# Designing a minibinder for a Bacteroidota nucleotidyltransferase domain-containing protein

The target is a nucleotidyltransferase domain-containing protein from Bacteroidota.

Target sequence: MFGLKDSDIEAMNHVLRAFPGIEEAVIFGSRAMGNYRRGSDVDIALFGEGVDVDTAQKVAWQLNEETLMPYRFDVLSYANISNPDLRDHIRRVGLTLYSTNPHRIAGEPVEEYLKSK

Starting binder sequence: SLEELREEIDELISEARKENKDEKRIQEFLDLAEEIIEEGIENGDIEYALEKVQEEATEYKKIMSEEGASKEDIKQFIRIAAKILRILNRYNN

The predicted pose of the binder on its target:
Amino acid sequence: MFGLKDSDIEAMNHVLRAFPGIEEAVIFGSRAMGNYRRGSDVDIALFGEGVDVDTAQKVAWQLNEETLMPYRFDVLSYANISNPDLRDHIRRVGLTLYSTNPHRIAGEPVEEYLKSK
Amino acid sequence: SLEELREEIDELISEARKENKDEKRIQEFLDLAEEIIEEGIENGDIEYALEKVQEEATEYKKIMSEEGASKEDIKQFIRIAAKILRILNRYNN
Repeated sequence: MFGLKDSDIEAMNHVLRAFPGIEEAVIFGSRAMGNYRRGSDVDIALFGEGVDVDTAQKVAWQLNEETLMPYRFDVLSYANISNPDLRDHIRRVGLTLYSTNPHRIAGEPVEEYLKSK
Repeated sequence: SLEELREEIDELISEARKENKDEKRIQEFLDLAEEIIEEGIENGDIEYALEKVQEEATEYKKIMSEEGASKEDIKQFIRIAAKILRILNRYNN
């Protein structure tokens, strides 16, 4: 899924679970659109009350510097994105990687999460 | 190219050895990683090298933790191993 191994997704989820303010983590960009290369970045948008730029930076640091994964991670706080084209891109193509809602499944459109808010 | 891959890996491993002269487990991992990567280059199988290096890095992290290595030392090891994995992944067609 997303061109990522299941073991890598589990390692990512382990990092994300350590941040209780994250309600949803969403893959966007080439890996959500399916036109990625093996060396493509992993673009992640974080959602949840209390998620801010500092949360995104800490998640990015852990994924990039503290896990044994062969990817570069770009992590953003969705609420702090001011660029409307980027916000629209994420809404159009974003797919759930991780959610604290047990009724949401990886690969579901982020727009379904946003409708529930 | 595979020549560029060899150059990037050689430079990274050389730097890691200099910075971690007294870290036996790191030196052992770097020896093993060099061997795996050379085999992958020779066989044109970078996916094999990536998977095997990641597996060995996981094992060495476990060994270091069981031996009581500090969190800082384990993080340093992870940074080195992750850099190797990222380089390999960029050349994995």

All structures and binding effects described here are predicted by computer, not measured in a laboratory.

1. Q54M/A81I produces much looser predicted binding than the template, the best design so far (here, the starting binder). In the binder's helix 3, Gln54 hydrogen-bonds to the target's Lys5, Asp8 and Leu68 backbone, whereas nonpolar Met54 only grazes Leu68. Ile81, in helix 4, packs against that leucine more than alanine does, but the binder's Lys61 loses contact with it. The missing hydrogen bonds are a plausible cause, though either swap could be responsible.

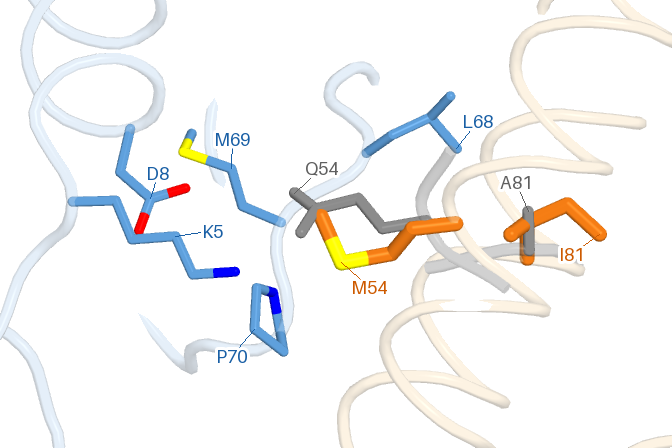
Q54M/A81I near target Lys5, Asp8 and Leu68, with old side chains in gray, new ones in orange and target residues in blue. Dashes in these pictures mark polar contacts in a single prediction; a bond that most other predictions lack is treated as absent in the text.

2. Under A82S/N89S, predicted affinity for the target goes down. Both swaps lie in helix 4. Ser82, like the alanine before it, only brushes target residues 67 to 69. Ser89 still rests on the target's Pro70 but lacks the hydrogen bonds that Asn89 makes to the backbone of target Arg38 and Pro70. Serine may be too short to reach them, although the effects of the two swaps cannot be separated.

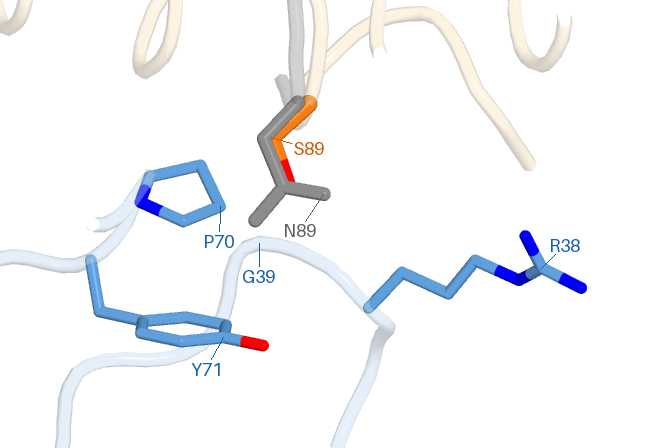
N89S beside target Arg38, Gly39, Pro70 and Tyr71.

3. A57W/A82M: predicted binding deteriorates sharply versus the template. The binder's Ala57 sits against the target's Leu68, and its Ala82 lies just beside the same loop. With the larger side chains, no reliable bound arrangement emerges, so their contacts are unknown. One or both probably need more room than the interface offers.

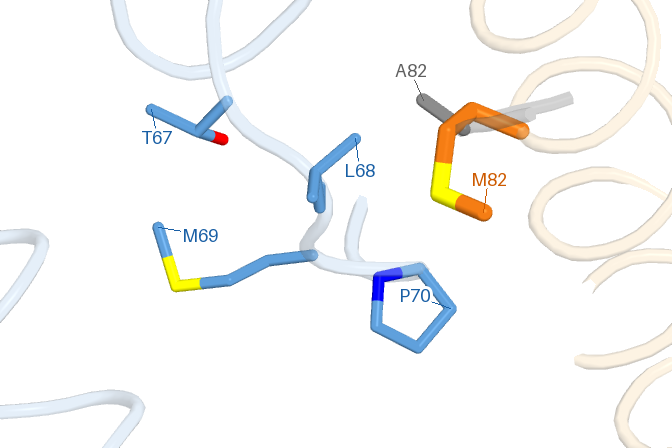
A82M next to target Thr67, Leu68, Met69 and Pro70.

4. Introducing K75A/R79K is predicted to leave binding about the same. In helix 4, Ala75 gives up the packing and salt bridge between Lys75 and the target's Glu66. Lys79 only skims the target's Glu65, which Arg79 packs against. These contacts with acidic residues appear dispensable, perhaps because water competes for the charges. The template stays unchanged.

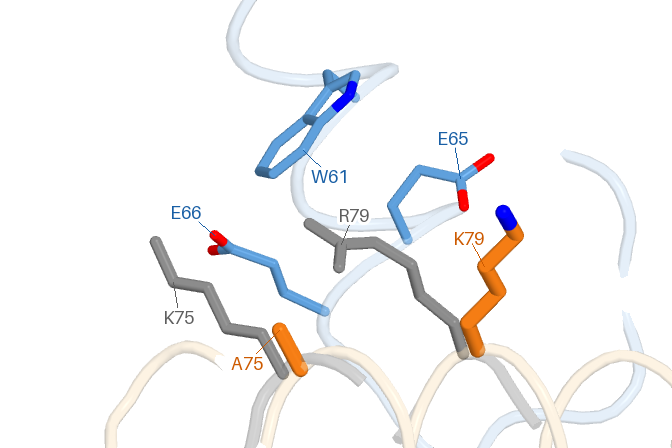
K75A/R79K near target Trp61, Glu65 and Glu66.

5. The sequence containing L85A is predicted to bind about as tightly as the template. Leu85, in helix 4, covers the target's Leu68 and Pro70, while alanine reaches only Pro70. Elsewhere, the binder's Leu50 leaves Pro70 and its Gln54 loses hold of target Lys5 and Asp8. A new salt bridge from binder Arg79 to target Glu65 may partly compensate. Leucine seems inessential here, but with no gain from the swap, it stays.

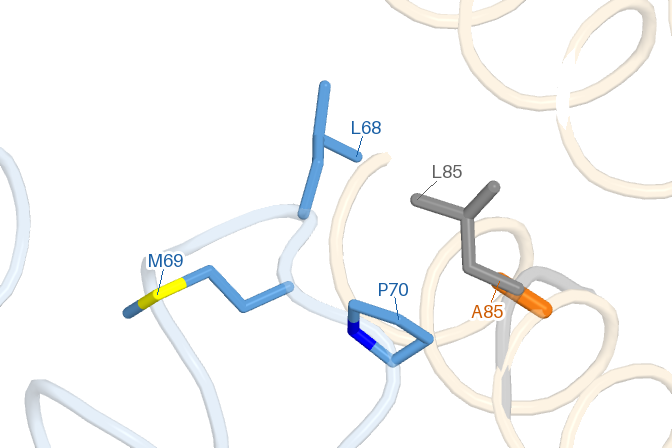
L85A beside target Leu68, Met69 and Pro70.

6. Introducing R79Q into the binder leaves its predicted affinity essentially unchanged. Glutamine hydrogen-bonds to the target's Glu65 in place of arginine's packing. Together with design 4, this suggests that the position accepts various long polar side chains and needs no positive charge. The template keeps Arg79.

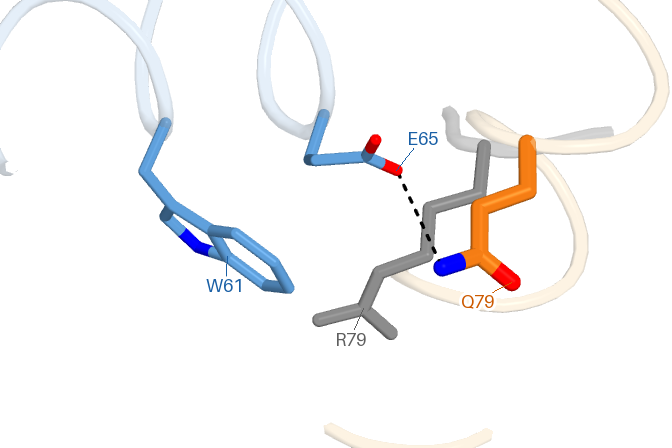
R79Q near target Trp61 and Glu65.

7. L50Y/N92Y, compared with the template, produces much looser predicted binding. Leu50, in helix 3, lies against the target's Pro70, and Asn92, in the binder's tail, just reaches the target's Arg38. The double tyrosine design has no dependable docked structure. An aromatic ring could crowd either site, but there are no contacts to show which.

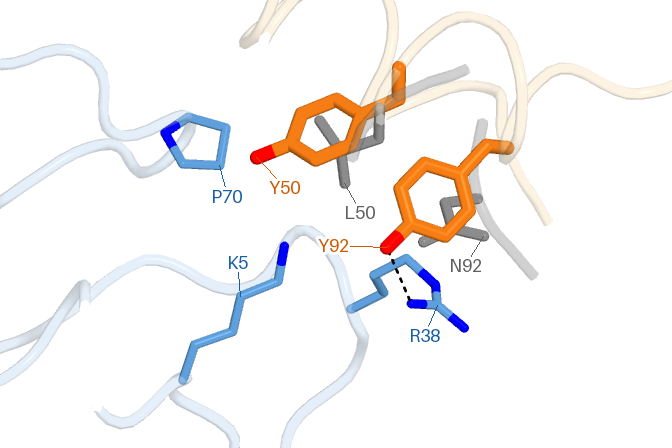
L50Y/N92Y near target Lys5, Arg38 and Pro70.

8. Under R86K, predicted affinity goes up. Arg86, in helix 4, hydrogen-bonds to the backbone of target Asn64 and packs along Pro70, Tyr71 and Arg72, placing its positive charge near that of Arg72. Lysine keeps the Asn64 bond, adds one to the backbone of target Met69, and packs on Asn64 and Pro70, clear of Arg72. Its compact amino group probably fits these backbone carbonyls better, and reduced repulsion may help. The binder's Asn89 also shifts a hydrogen bond from the backbone of target Arg38 to that of Gly39, while its Lys75 loses the salt bridge to target Glu66. This design becomes the template.

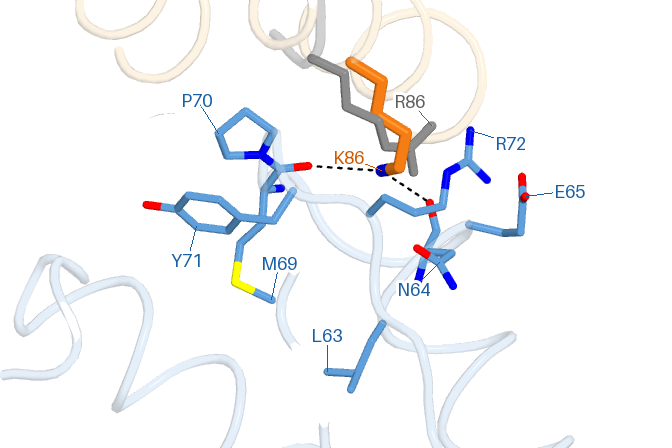
R86K among target Asn64, Met69, Pro70, Tyr71 and Arg72.

9. T58M/L85V: predicted binding deteriorates greatly versus the template. Met58, in helix 3, packs against the target's Leu68, which threonine hardly reaches, while Val85 loses Leu68 and keeps Pro70. The binder's Gln54 lets go of target Lys5 and Asp8, and its Lys61 lets go of Leu68. Since alanine at 85 is tolerated in design 5, lost bulk alone is an unlikely explanation. Methionine may disturb its neighbors, or branched valine may suit the helix poorly.

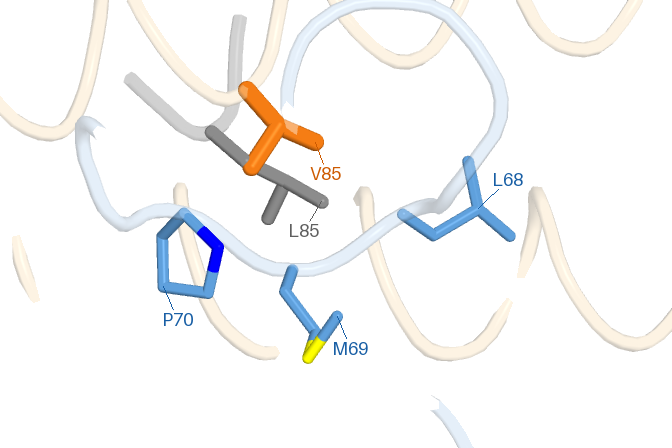
L85V beside target Leu68, Met69 and Pro70.

10. Introducing Q54R is predicted to leave binding at about the template's level. Arginine replaces glutamine's hydrogen bonds to target Lys5 and Asp8 with a salt bridge to Asp8, and it preserves the bond to the Leu68 backbone. The binder's Lys61 and Ile78 slip off Leu68, while its Lys86 gains contact with target Tyr71. A long hydrogen-bond donor that reaches the Leu68 backbone may be what position 54 needs. The template retains Gln54.

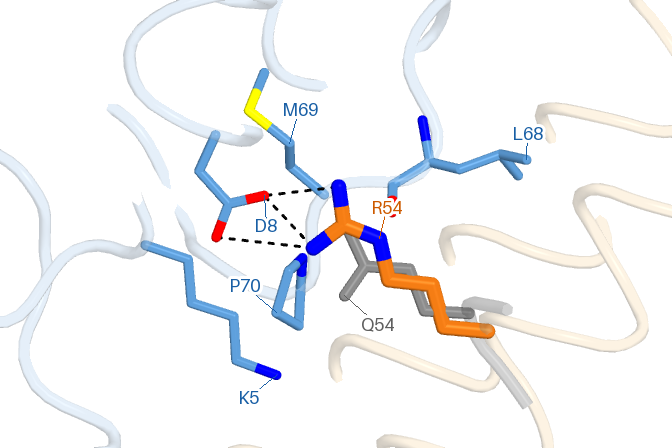
Q54R near target Lys5, Asp8 and Leu68.

11. The sequence containing T58Y/A82G is predicted to bind more tightly than the template. Tyr58 turns threonine's glancing contact with the target's Leu68 into real packing, as suits a broad ring next to a hydrophobic side chain. Gly82 still brushes target Thr67 and Leu68 but no longer Asn64, and losing the methyl group may let helix 4 settle more comfortably. Either swap could contribute, and both enter the new template.

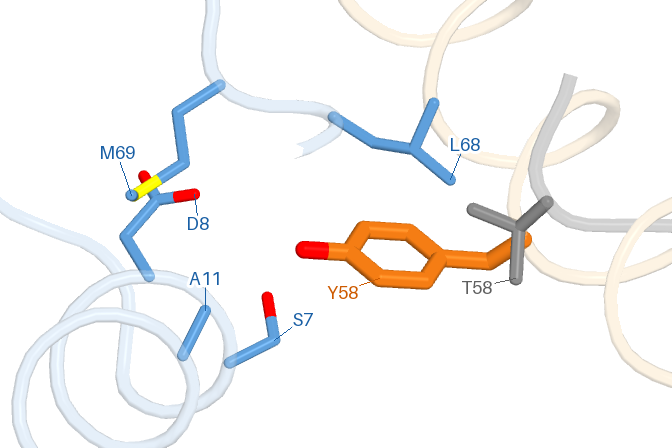
T58Y near target Ser7, Asp8, Ala11, Leu68 and Met69.

12. Introducing L2K into the binder leaves its predicted affinity about where it was. Position 2 is in helix 1, where neither leucine nor lysine makes lasting contact with the target, so the added charge has no evident partner. The swap is not carried forward.

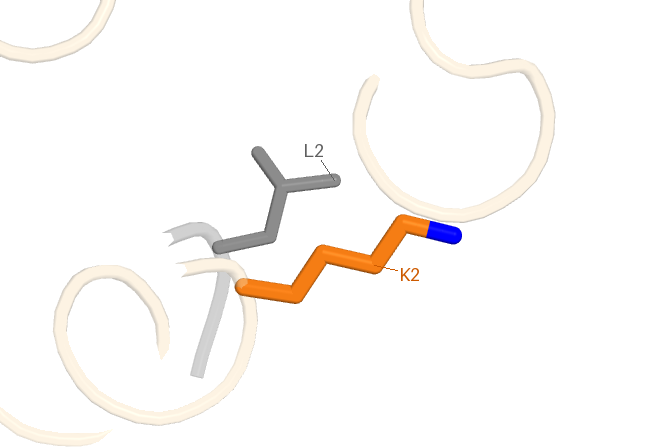
L2K, with no target residue close enough to be drawn.

13. A57H/N92K produces far looser predicted binding than the template. The swaps replace the binder's Ala57, which nestles against target Leu68, and its Asn92, which grazes target Arg38. No trustworthy complex emerges. Histidine may be too large, echoing tryptophan in design 3, or lysine may be repelled by Arg38. Neither position is tested alone, so both explanations remain tentative.

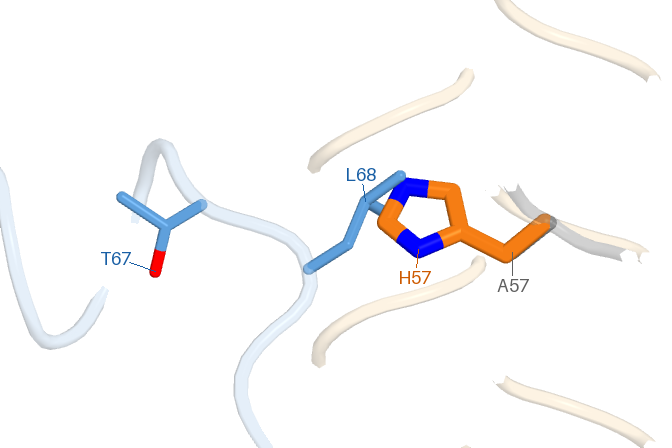
A57H laid onto the earlier design's pose, beside target Thr67 and Leu68.

14. Under K61A/K86R, predicted affinity goes down. In helix 3, Ala61 loses the contact that lysine makes with the target's Leu68. Arg86 keeps the backbone bond to target Asn64 but trades the one to Met69 for one to Thr67. The drop agrees with the preference for lysine in design 8, although no close approach to target Arg72 appears this time, so repulsion is unlikely to be the whole story. K61A may also contribute.

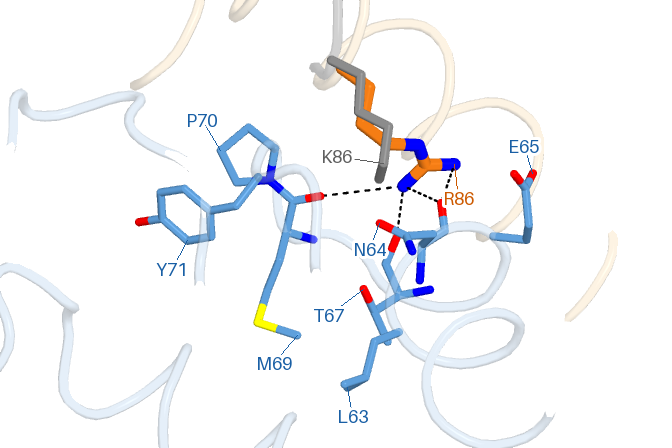
K86R among target Asn64, Thr67, Met69 and Pro70.

15. Q54Y/L85A: predicted binding deteriorates steeply versus the template. Tyr54 hydrogen-bonds to target Asp8 and packs across Leu68, Met69 and Pro70, but lacks glutamine's bonds to Lys5 and the Leu68 backbone. Ala85 again touches only Pro70. Because L85A alone is neutral on an earlier template, suspicion falls on tyrosine. Like methionine in design 1, it gives up the backbone bond that the tolerated arginine preserves.

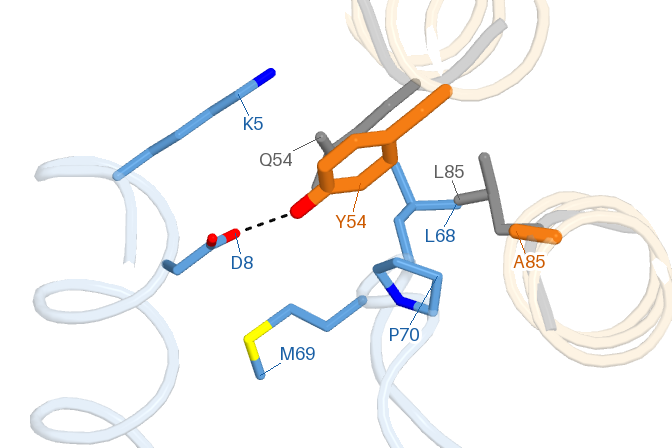
Q54Y/L85A near target Lys5, Asp8, Leu68, Met69 and Pro70.

16. Introducing Y58F is predicted to lower binding. Phenylalanine still packs against target Leu68, yet the binder's Gln54 loses its bond to target Asp8, and its Asn89 loses touch with target Gly39. Only a hydroxyl has been removed, so that group appears to matter. It shows no hydrogen bond of its own to the target, and the contacts do not fully explain its role. Tyr58 stays.

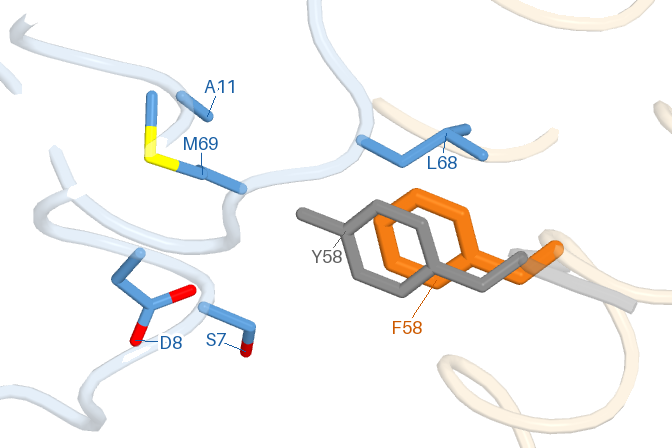
Y58F near target Ser7, Asp8, Ala11, Leu68 and Met69.

17. The sequence containing D10N is predicted to bind about as tightly as the template. Neither aspartate nor asparagine at this helix 1 position engages the target, which probably explains why removing the charge matters so little. The template keeps Asp10.

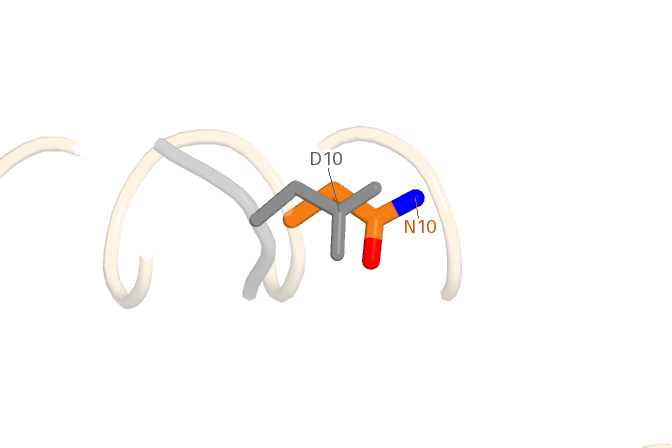
D10N, with no target residue near enough to be shown.

The best design overall is design 11, which carries T58Y/A82G/R86K. It has a confidently modelled interface and is predicted to bind far better than the starting binder.

Final binder sequence: SLEELREEIDELISEARKENKDEKRIQEFLDLAEEIIEEGIENGDIEYALEKVQEEAYEYKKIMSEEGASKEDIKQFIRIAGKILKILNRYNN

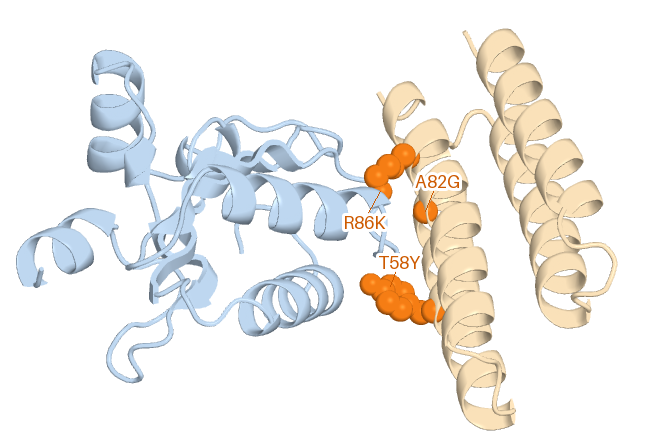
The whole final complex, with the target in pale blue, the binder in pale orange and side chains that differ from the start as orange spheres.

The predictions favor a binder whose helices 3 and 4 enclose the target's Leu68 and Pro70. Binder Ala57, Tyr58, Lys61, Ile78 and Leu85 surround Leu68, while Leu50, Leu85, Lys86 and Asn89 meet Pro70. At the edge, binder Glu47 forms a salt bridge with target Arg38.

The clearest preferences are lysine over arginine at binder position 86, bonding to the backbone of target Asn64 and Met69, and tyrosine over phenylalanine at 58. Position 54 appears to need a donor that reaches the target's Leu68 backbone, such as glutamine or arginine. Paired swaps suggest, less firmly, keeping small residues at 57 and 82 and an asparagine at 89 for bonds to the target backbone. Binder positions 2, 10, 75 and 79 look permissive, and 85 tolerates alanine.

The predictions argue against enlarging 57 or 82, placing tyrosines at both 50 and 92, and combining Met58 with Val85. They also discourage trading the backbone hydrogen bond at 54 for extra packing.